Student: What are the two sequences?

Tutor: The target is an RNA-binding S4 domain-containing protein from a Rikenellaceae bacterium, possibly just one domain of it: MNRPELQGLGLPERCTLPTESSDKEDDCVRVLRDELGGMAERKLLYTKLVNVLGITDSYARTKVARSISKGVILCNDNSIVTLP

The starting design is a 79-residue minibinder: DEPYRVEEVPEDDDDELTTVIFRFKKGKKELAYEIAKAITDAVVIVEYDDDKGTWDIVVVGKMSAEEAKRIVEEVIKSA

Here is the predicted structure of the unmutated complex.
């Protein structure tokens, strides 16, 4: 006995379409989580952002600063960034 | 010649935050930190860029790039 909404769930195609608030996941959060395990030196995060997103070093630095300003990542000791 | 370079970073997200980077020549560490202390209404990160040989001040906040430049110039003038 199954109902479609549960369906099997991990329905990747439609389950996200109408509620895409998480669609705009912060790039720094995603890269820090997926590439760096949720904690890294800030400069390593810059390097990963440059490599993964194909952006400039300057833009990567500003993305990190903006993410800290928004509170979606934390910067400890002005050198280590972590997920909240 | 120029005491610093300015880069205004275009945003691809409409979060109403202005982002600007001030880049100072090597040897300007203390000046960079004084500027960071003067900018209190924004997130400020001071770091040295080995590739460019610059002390960078990354400013993110709701203040305009022009207001940030005014604060920077005020501190420079006072130094």
């Amino acid at each position: 006995m199954n109902r479609p909404e549960l369906q099997g769930l991990g329905l990747p195609e439609r389950c996200t379409l109408p509620t895409e608030s998480s669609d705009k996941e912060d790039d720094c959060v995603r890269v820090l989580r997926d590439e760096l395990g949720g904690m890294a030196e800030r400069k390593l995060l810059y390097t990963k952002l440059v490599n993964v997103l194909g952006i400039t070093d300057s833009y990567a630095r500003t993305k990190v600063a903006r993410s800290i300003s928004k509170g979606v990542i934390l910067c400890n000791d002005n050198s280590i960034v972590t997920l909240p | 010649d120029e005491p610093y370079r300015v880069e205004e970073v275009p945003e691809d997200d409409d979060d109403e935050l202005t982002t600007v980077i001030f880049r100072f020549k090597k040897g300007k560490k203390e000046l960079a930190y004084e500027i960071a202390k003067a900018i209190t209404d924004a997130v400020v990160i001071v770091e040295y860029d080995d590739d460019k040989g610059t002390w960078d001040i990354v400013v993110v906040g709701k203040m305009s790039a022009e207001e940030a430049k005014r604060i920077v110039e005020e501190v420079i003038k006072s130094a």

Student: Where do they meet?

Tutor: Strands and loops of the binder lie against a helical face of the target. That face offers basic Arg42, Lys43, Arg61 and Arg66, acidic Asp57, aromatic Tyr46 and Tyr59, polar Ser58, Thr62 and Ser69, and nonpolar Ala65 and Ile68. All structures and outcomes here are computed predictions, and real binding may differ.

Student: What happens with L17E and E47Q together?

Tutor: Binder Leu17, in a loop, makes a backbone hydrogen bond to target Arg66. Glu47, on strand 3, forms salt bridges with target Arg42 and Arg61 and hydrogen-bonds to Tyr46. The variant is strongly disfavored by the calculation and cannot be placed reliably. Losing the charge between those arginines may matter, but either edit could be responsible.

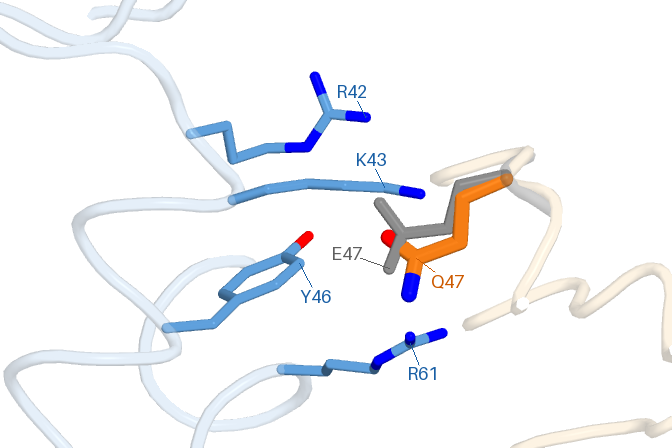
E47Q, overlaid on the current lead's pose, with the old side chain gray, the new one orange, and target Arg42, Lys43, Tyr46 and Arg61 blue. These views use one predicted model apiece and draw its polar contacts as dashes; the text follows the consensus of the predictions, so the two can differ.

Student: And E47V alone?

Tutor: This replaces the same arginine-bridging glutamate, which also rests against target Tyr46. It ranks far worse, with no dependable binding arrangement. Valine offers neither charge nor side-chain hydrogen bonds, which probably leaves this polar patch unsatisfied.

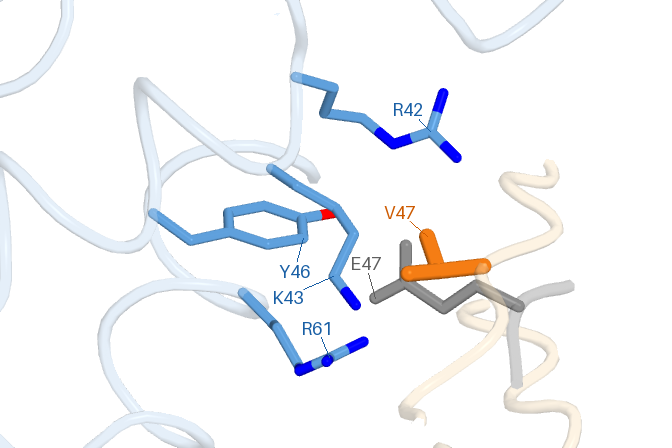
E47V beside target Arg42, Lys43, Tyr46 and Arg61.

Student: What about D49N, further along strand 3?

Tutor: Binder Asp49 pairs with target Arg61 but also sits near the like-charged Asp57. The edit is predicted to be harmless, with no gain. Asn49 only grazes Arg61, and binder Asp56 loses its bridge to that arginine too. Lost attraction and relieved repulsion may cancel. The starting design remains the current lead.

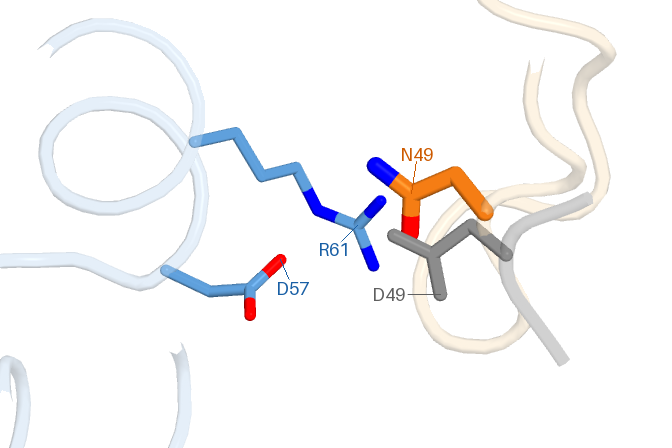
D49N with target Asp57 and Arg61.

Student: How do E7N and D56T fare?

Tutor: Binder Glu7, on strand 1, hydrogen-bonds to target Ser58, while Asp56, on strand 4, pairs with Arg61. The variant underperforms badly in silico, and its placement is uncertain. Removing negative charge opposite a basic surface is a plausible cause, though the edits cannot be separated.

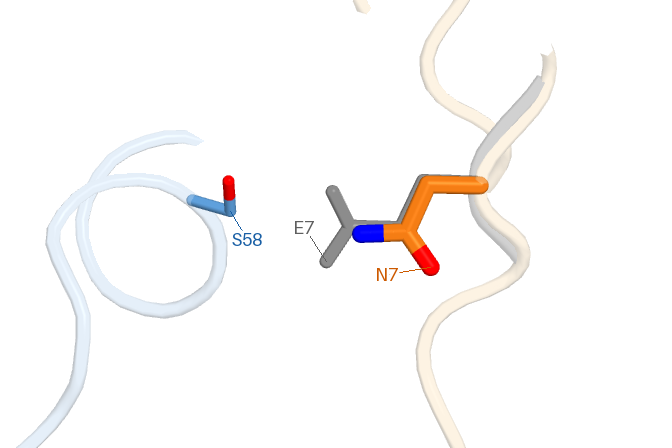
E7N, overlaid on the current lead's pose, near target Ser58.

Student: What if D15E is combined with E47M?

Tutor: The binder's loop residue Asp15 bridges to target Arg66, and Glu47 to Arg42 and Arg61. This variant ranks worse, without a trustworthy docking position. D15E keeps its charge whereas E47M loses one, so methionine is the likelier culprit, but that is an inference.

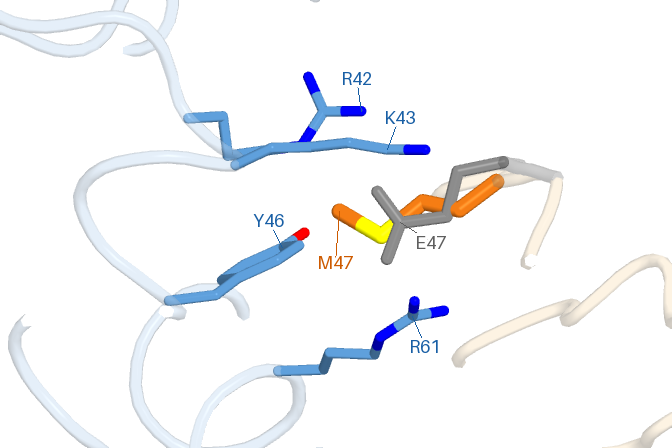
E47M, overlaid on the current lead's pose, among target Arg42, Lys43, Tyr46 and Arg61.

Student: How about T19S with V60D?

Tutor: Binder Thr19, on strand 2, touches target Thr62 and hydrogen-bonds to Arg66. Val60, on strand 4, lies against target Ala65 and Arg66. The pair is strongly favored by the calculation and becomes the current lead. Ser19 keeps the Thr62 contact without the hydrogen bond, and Asp60 has the same neighbors as valine. Binder Glu11 now leans on Arg66, and binder Val58 on Arg61. The surfaces may fit together better, but neither edit can claim the credit alone.

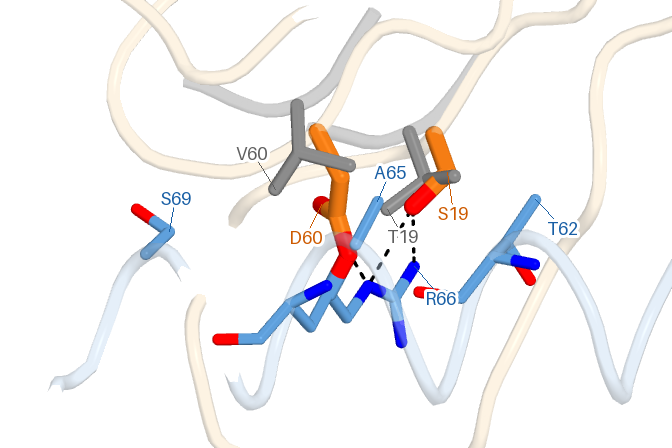
V60D and T19S facing target Thr62, Ala65, Arg66 and Ser69.

Student: Then what does D60S do?

Tutor: It replaces the binder's new aspartate against target Ala65 and Arg66. The ranking is about the same, so the current lead stays. Ser60 keeps those contacts, while binder Asp13 gains a bridge to Arg66 and Leu17 reaches target Lys70. A charge at position 60 seems dispensable.

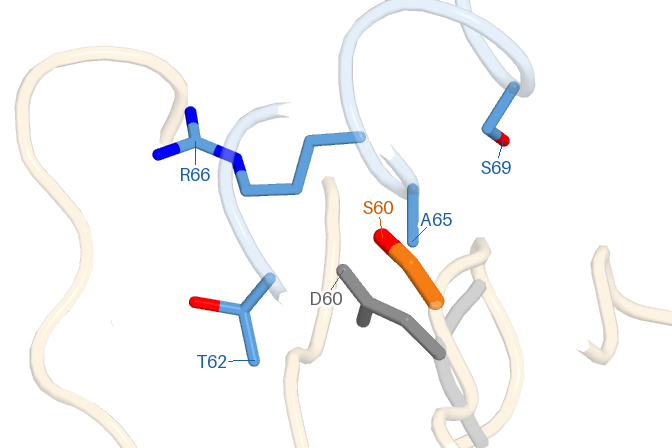
D60S with target Thr62, Ala65, Arg66 and Ser69.

Student: And D49N together with D60V?

Tutor: Binder Asp49 lies between attractive Arg61 and repulsive Asp57 on the target, and Asp60 meets Ala65 and Arg66. The combination outperforms the current lead in silico and replaces it, so T19S and D49N are carried forward, with valine restored at 60. Asn49 rests against Arg61, and Val60 adds contact with target Thr62. Binder Glu11 gains a hydrogen bond to Thr62, and Asp13 a bridge to Arg66. Better nonpolar contact and less repulsion could both contribute. Since Asp60 is gone, the earlier gain may have owed more to Ser19.

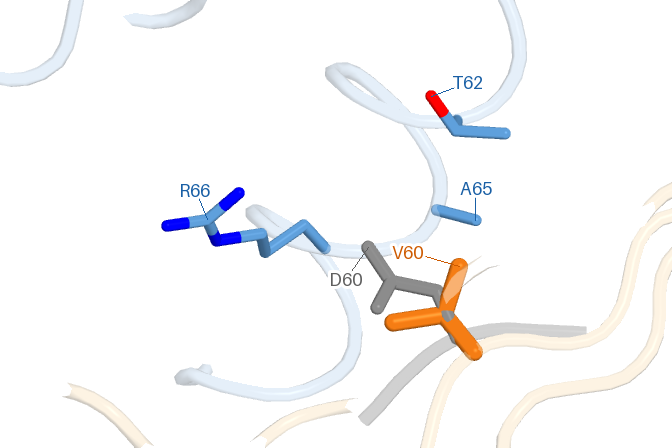
D60V against target Thr62, Ala65 and Arg66.

Student: What comes of V43G and I45D?

Tutor: Both are on the binder's strand 3. Val43 covers target Ala65, Ile68 and Ser69, and Ile45 touches Arg42 and Ala65. The variant is predicted to be very harmful, and no convincing complex emerges. The edits probably strip the cover from a nonpolar patch, and both new residues are poor strand formers.

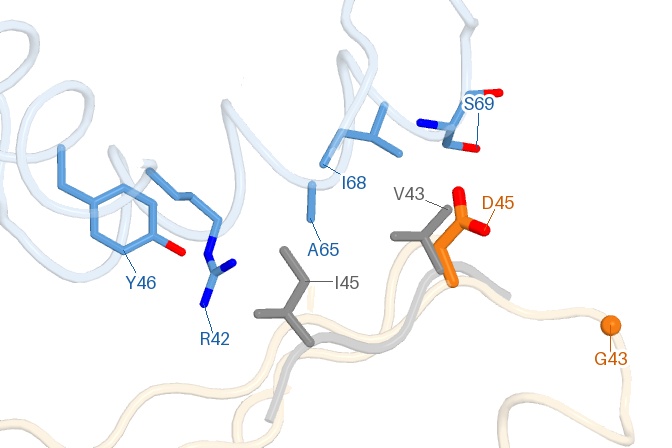
I45D and V43G, overlaid on the current lead's pose, with target Arg42, Tyr46, Ala65, Ile68 and Ser69.

Student: What about E11D in the binder's loop?

Tutor: Glu11 lies against target Tyr59, hydrogen-bonds to Thr62 and pairs with Arg66. Shortening it leaves the ranking essentially unchanged, and the edit is not kept. Asp11 retains the salt bridge and hydrogen-bonds to Tyr59 instead, although binder Asp13 lets go of Arg66. The loop appears to accommodate either acid.

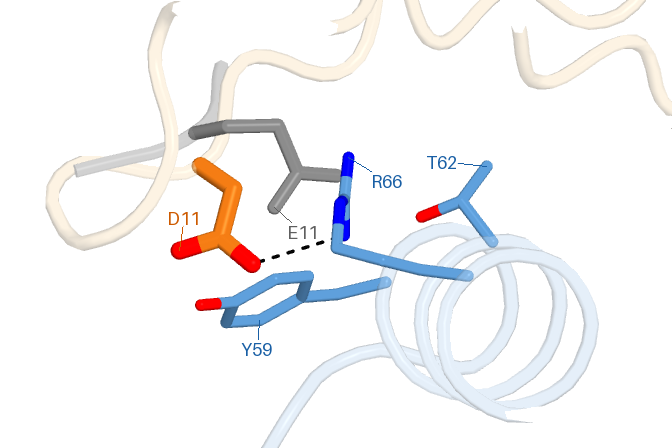
E11D with target Tyr59, Thr62 and Arg66.

Student: And I45G by itself?

Tutor: It removes the binder side chain lying against target Arg42 and Ala65. This is predicted to diminish binding sharply. Gly45 makes no lasting contact, and neighboring Val43 loses Ala65 as well. The isoleucine probably both fills space at the interface and steadies its strand.

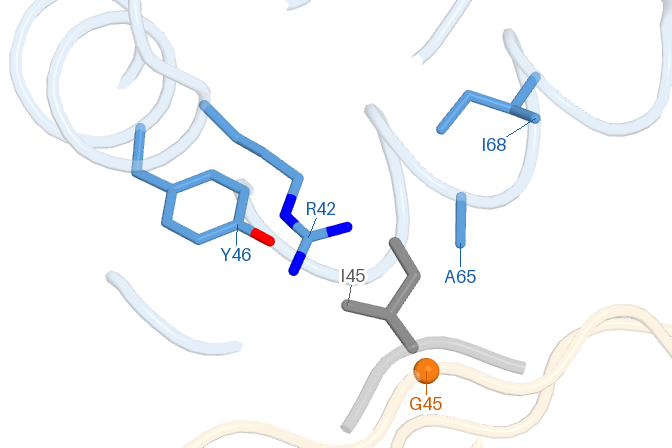
I45G near target Arg42, Tyr46, Ala65 and Ile68.

Student: How does E47Q do alongside V58L?

Tutor: Binder Glu47 still engages target Arg42, Tyr46 and Arg61, while Val58, on strand 4, touches Arg61 and Thr62. The variant ranks far worse, and its position on the target is unresolved. Leucine might crowd the interface, but the result also fits the earlier losses whenever position 47 became neutral.

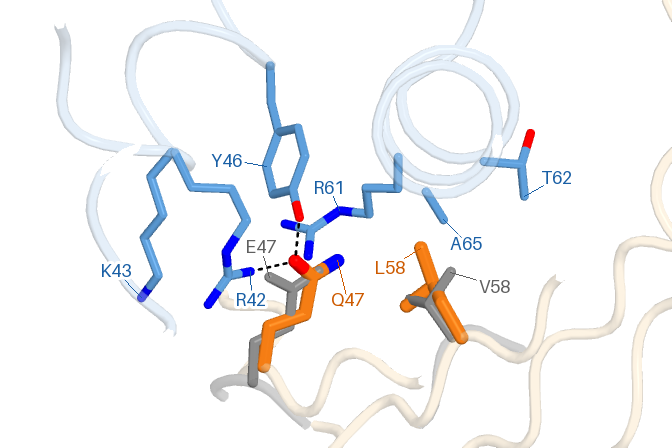
E47Q and V58L with target Arg42, Lys43, Tyr46, Arg61, Thr62 and Ala65.

Student: What does R23T change?

Tutor: In the current lead, binder Arg23 reaches from strand 2 to hydrogen-bond with target Ser58. The edit is disfavored by the calculation. Thr23 has no consistent contact with the target, presumably because it is too short to span the gap.

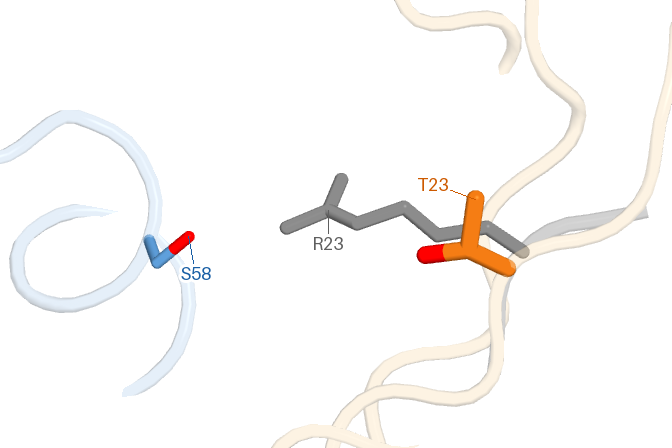
R23T and target Ser58.

Student: What about P10W and L17P?

Tutor: Both are binder loop residues: Pro10 just brushes target Tyr59, and Leu17 rests on Arg66. The pair underperforms by a wide margin in silico. Neither new residue holds a contact. Binder Ser19 gains a hydrogen bond to target Thr62, but Glu11 loses its own, and Asp13 leaves Arg66. Removing one proline and adding another may reshape the loop.

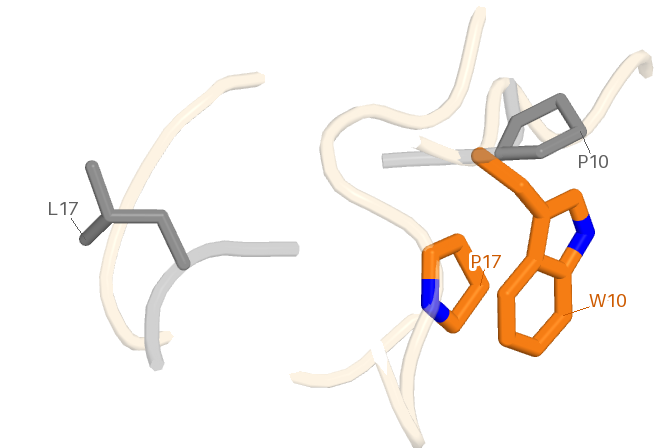
L17P and P10W, with the earlier binder overlaid on the new pose and no target residue near enough to be drawn.

Student: And E7R with D56N?

Tutor: Binder Glu7 hydrogen-bonds to target Ser58, and Asp56 bridges to Arg61. The variant is predicted to be highly harmful. Arg7 touches Ser58 without the hydrogen bond, and Asn56 hardly reaches Arg61. The binder shifts, with Val43 losing target Ala65 and Val60 losing Thr62. As with E7N and D56T, a less negative binder may suit this face poorly, though neither position is isolated.

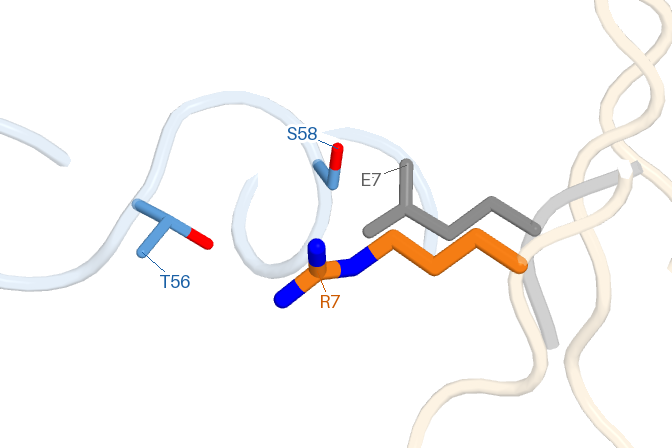
E7R beside target Thr56 and Ser58.

Student: What happens with E11W and N49W?

Tutor: Binder Glu11 engages target Tyr59, Thr62 and Arg66, and Asn49 rests against Arg61. This variant is heavily disfavored by the calculation. Yet Trp11 touches target Tyr59, Thr62, Lys63 and Arg66, and Trp49 spreads over Lys43, Tyr46, Asp57 and Arg61. Broader contact may not repay the loss of Glu11's salt bridge and hydrogen bond. Binder Arg23 also ends up near the like-charged Arg61.

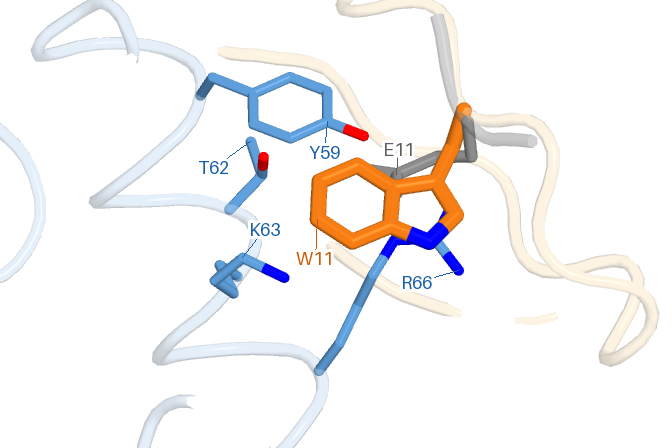
E11W with target Tyr59, Thr62, Lys63 and Arg66.

Student: How about D13L and E47D?

Tutor: The binder's loop residue Asp13 pairs with target Arg66, and Glu47 with Arg42 and Arg61. Together the edits are predicted to be harmless but no improvement, so neither is kept. Leu13 still touches Arg66. Asp47 preserves the arginine bridges and the Tyr46 hydrogen bond, and also contacts target Lys43. This suggests that charge matters more than length at position 47.

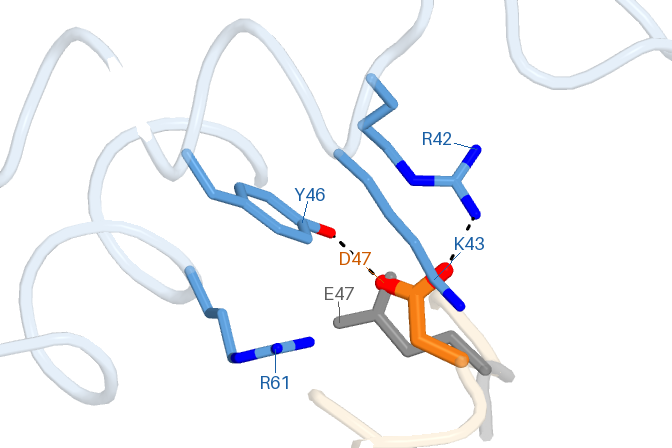
E47D among target Arg42, Lys43, Tyr46 and Arg61.

Student: And V43F?

Tutor: Binder Val43 covers target Ala65, Ile68 and Ser69. The edit is predicted to boost binding, and this variant becomes the current lead. Phe43 meets the same residues, probably covering them more fully with its ring. Binder Asp12 settles against target Tyr59, while Glu11's hydrogen bond to Thr62 and Asp56's bridge to Arg61 disappear, so those bonds seem expendable here.

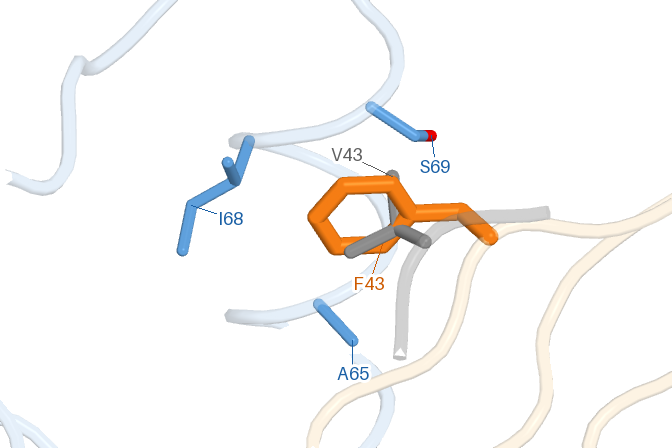
V43F against target Ala65, Ile68 and Ser69.

Student: Which design is best overall?

Tutor: That one, carrying T19S, V43F and D49N. It ranks far better than the start, and its interface is predicted with confidence: DEPYRVEEVPEDDDDELTSVIFRFKKGKKELAYEIAKAITDAFVIVEYNDDKGTWDIVVVGKMSAEEAKRIVEEVIKSA

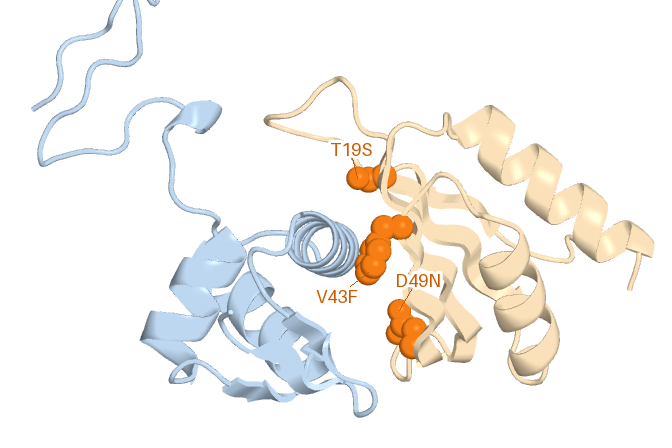
The whole final complex, with the target pale blue, the binder pale orange, and side chains that differ from the start as orange spheres.

Student: So what does this target want from a binder?

Tutor: The predictions favor an acid at binder position 47, glutamate or aspartate, to engage target Arg42, Arg61 and Tyr46. They also favor nonpolar cover around target Ala65, with binder Ile45 and a larger side chain such as Phe43 over Ile68 and Ser69. Binder Val58 and Val60 sit against target Thr62, although position 60 accepts small polar residues too. Binder Glu7 and the long Arg23 supply hydrogen bonds to target Ser58. Ser19 and Asn49 belong to the favored combination, though neither shows a benefit alone.

The predictions argue against neutralizing position 47, putting glycine at 45 or shortening Arg23 to threonine. From paired edits, they also caution against removing the acids at 7 and 56 together, rearranging the loop's prolines, or placing tryptophans at 11 and 49.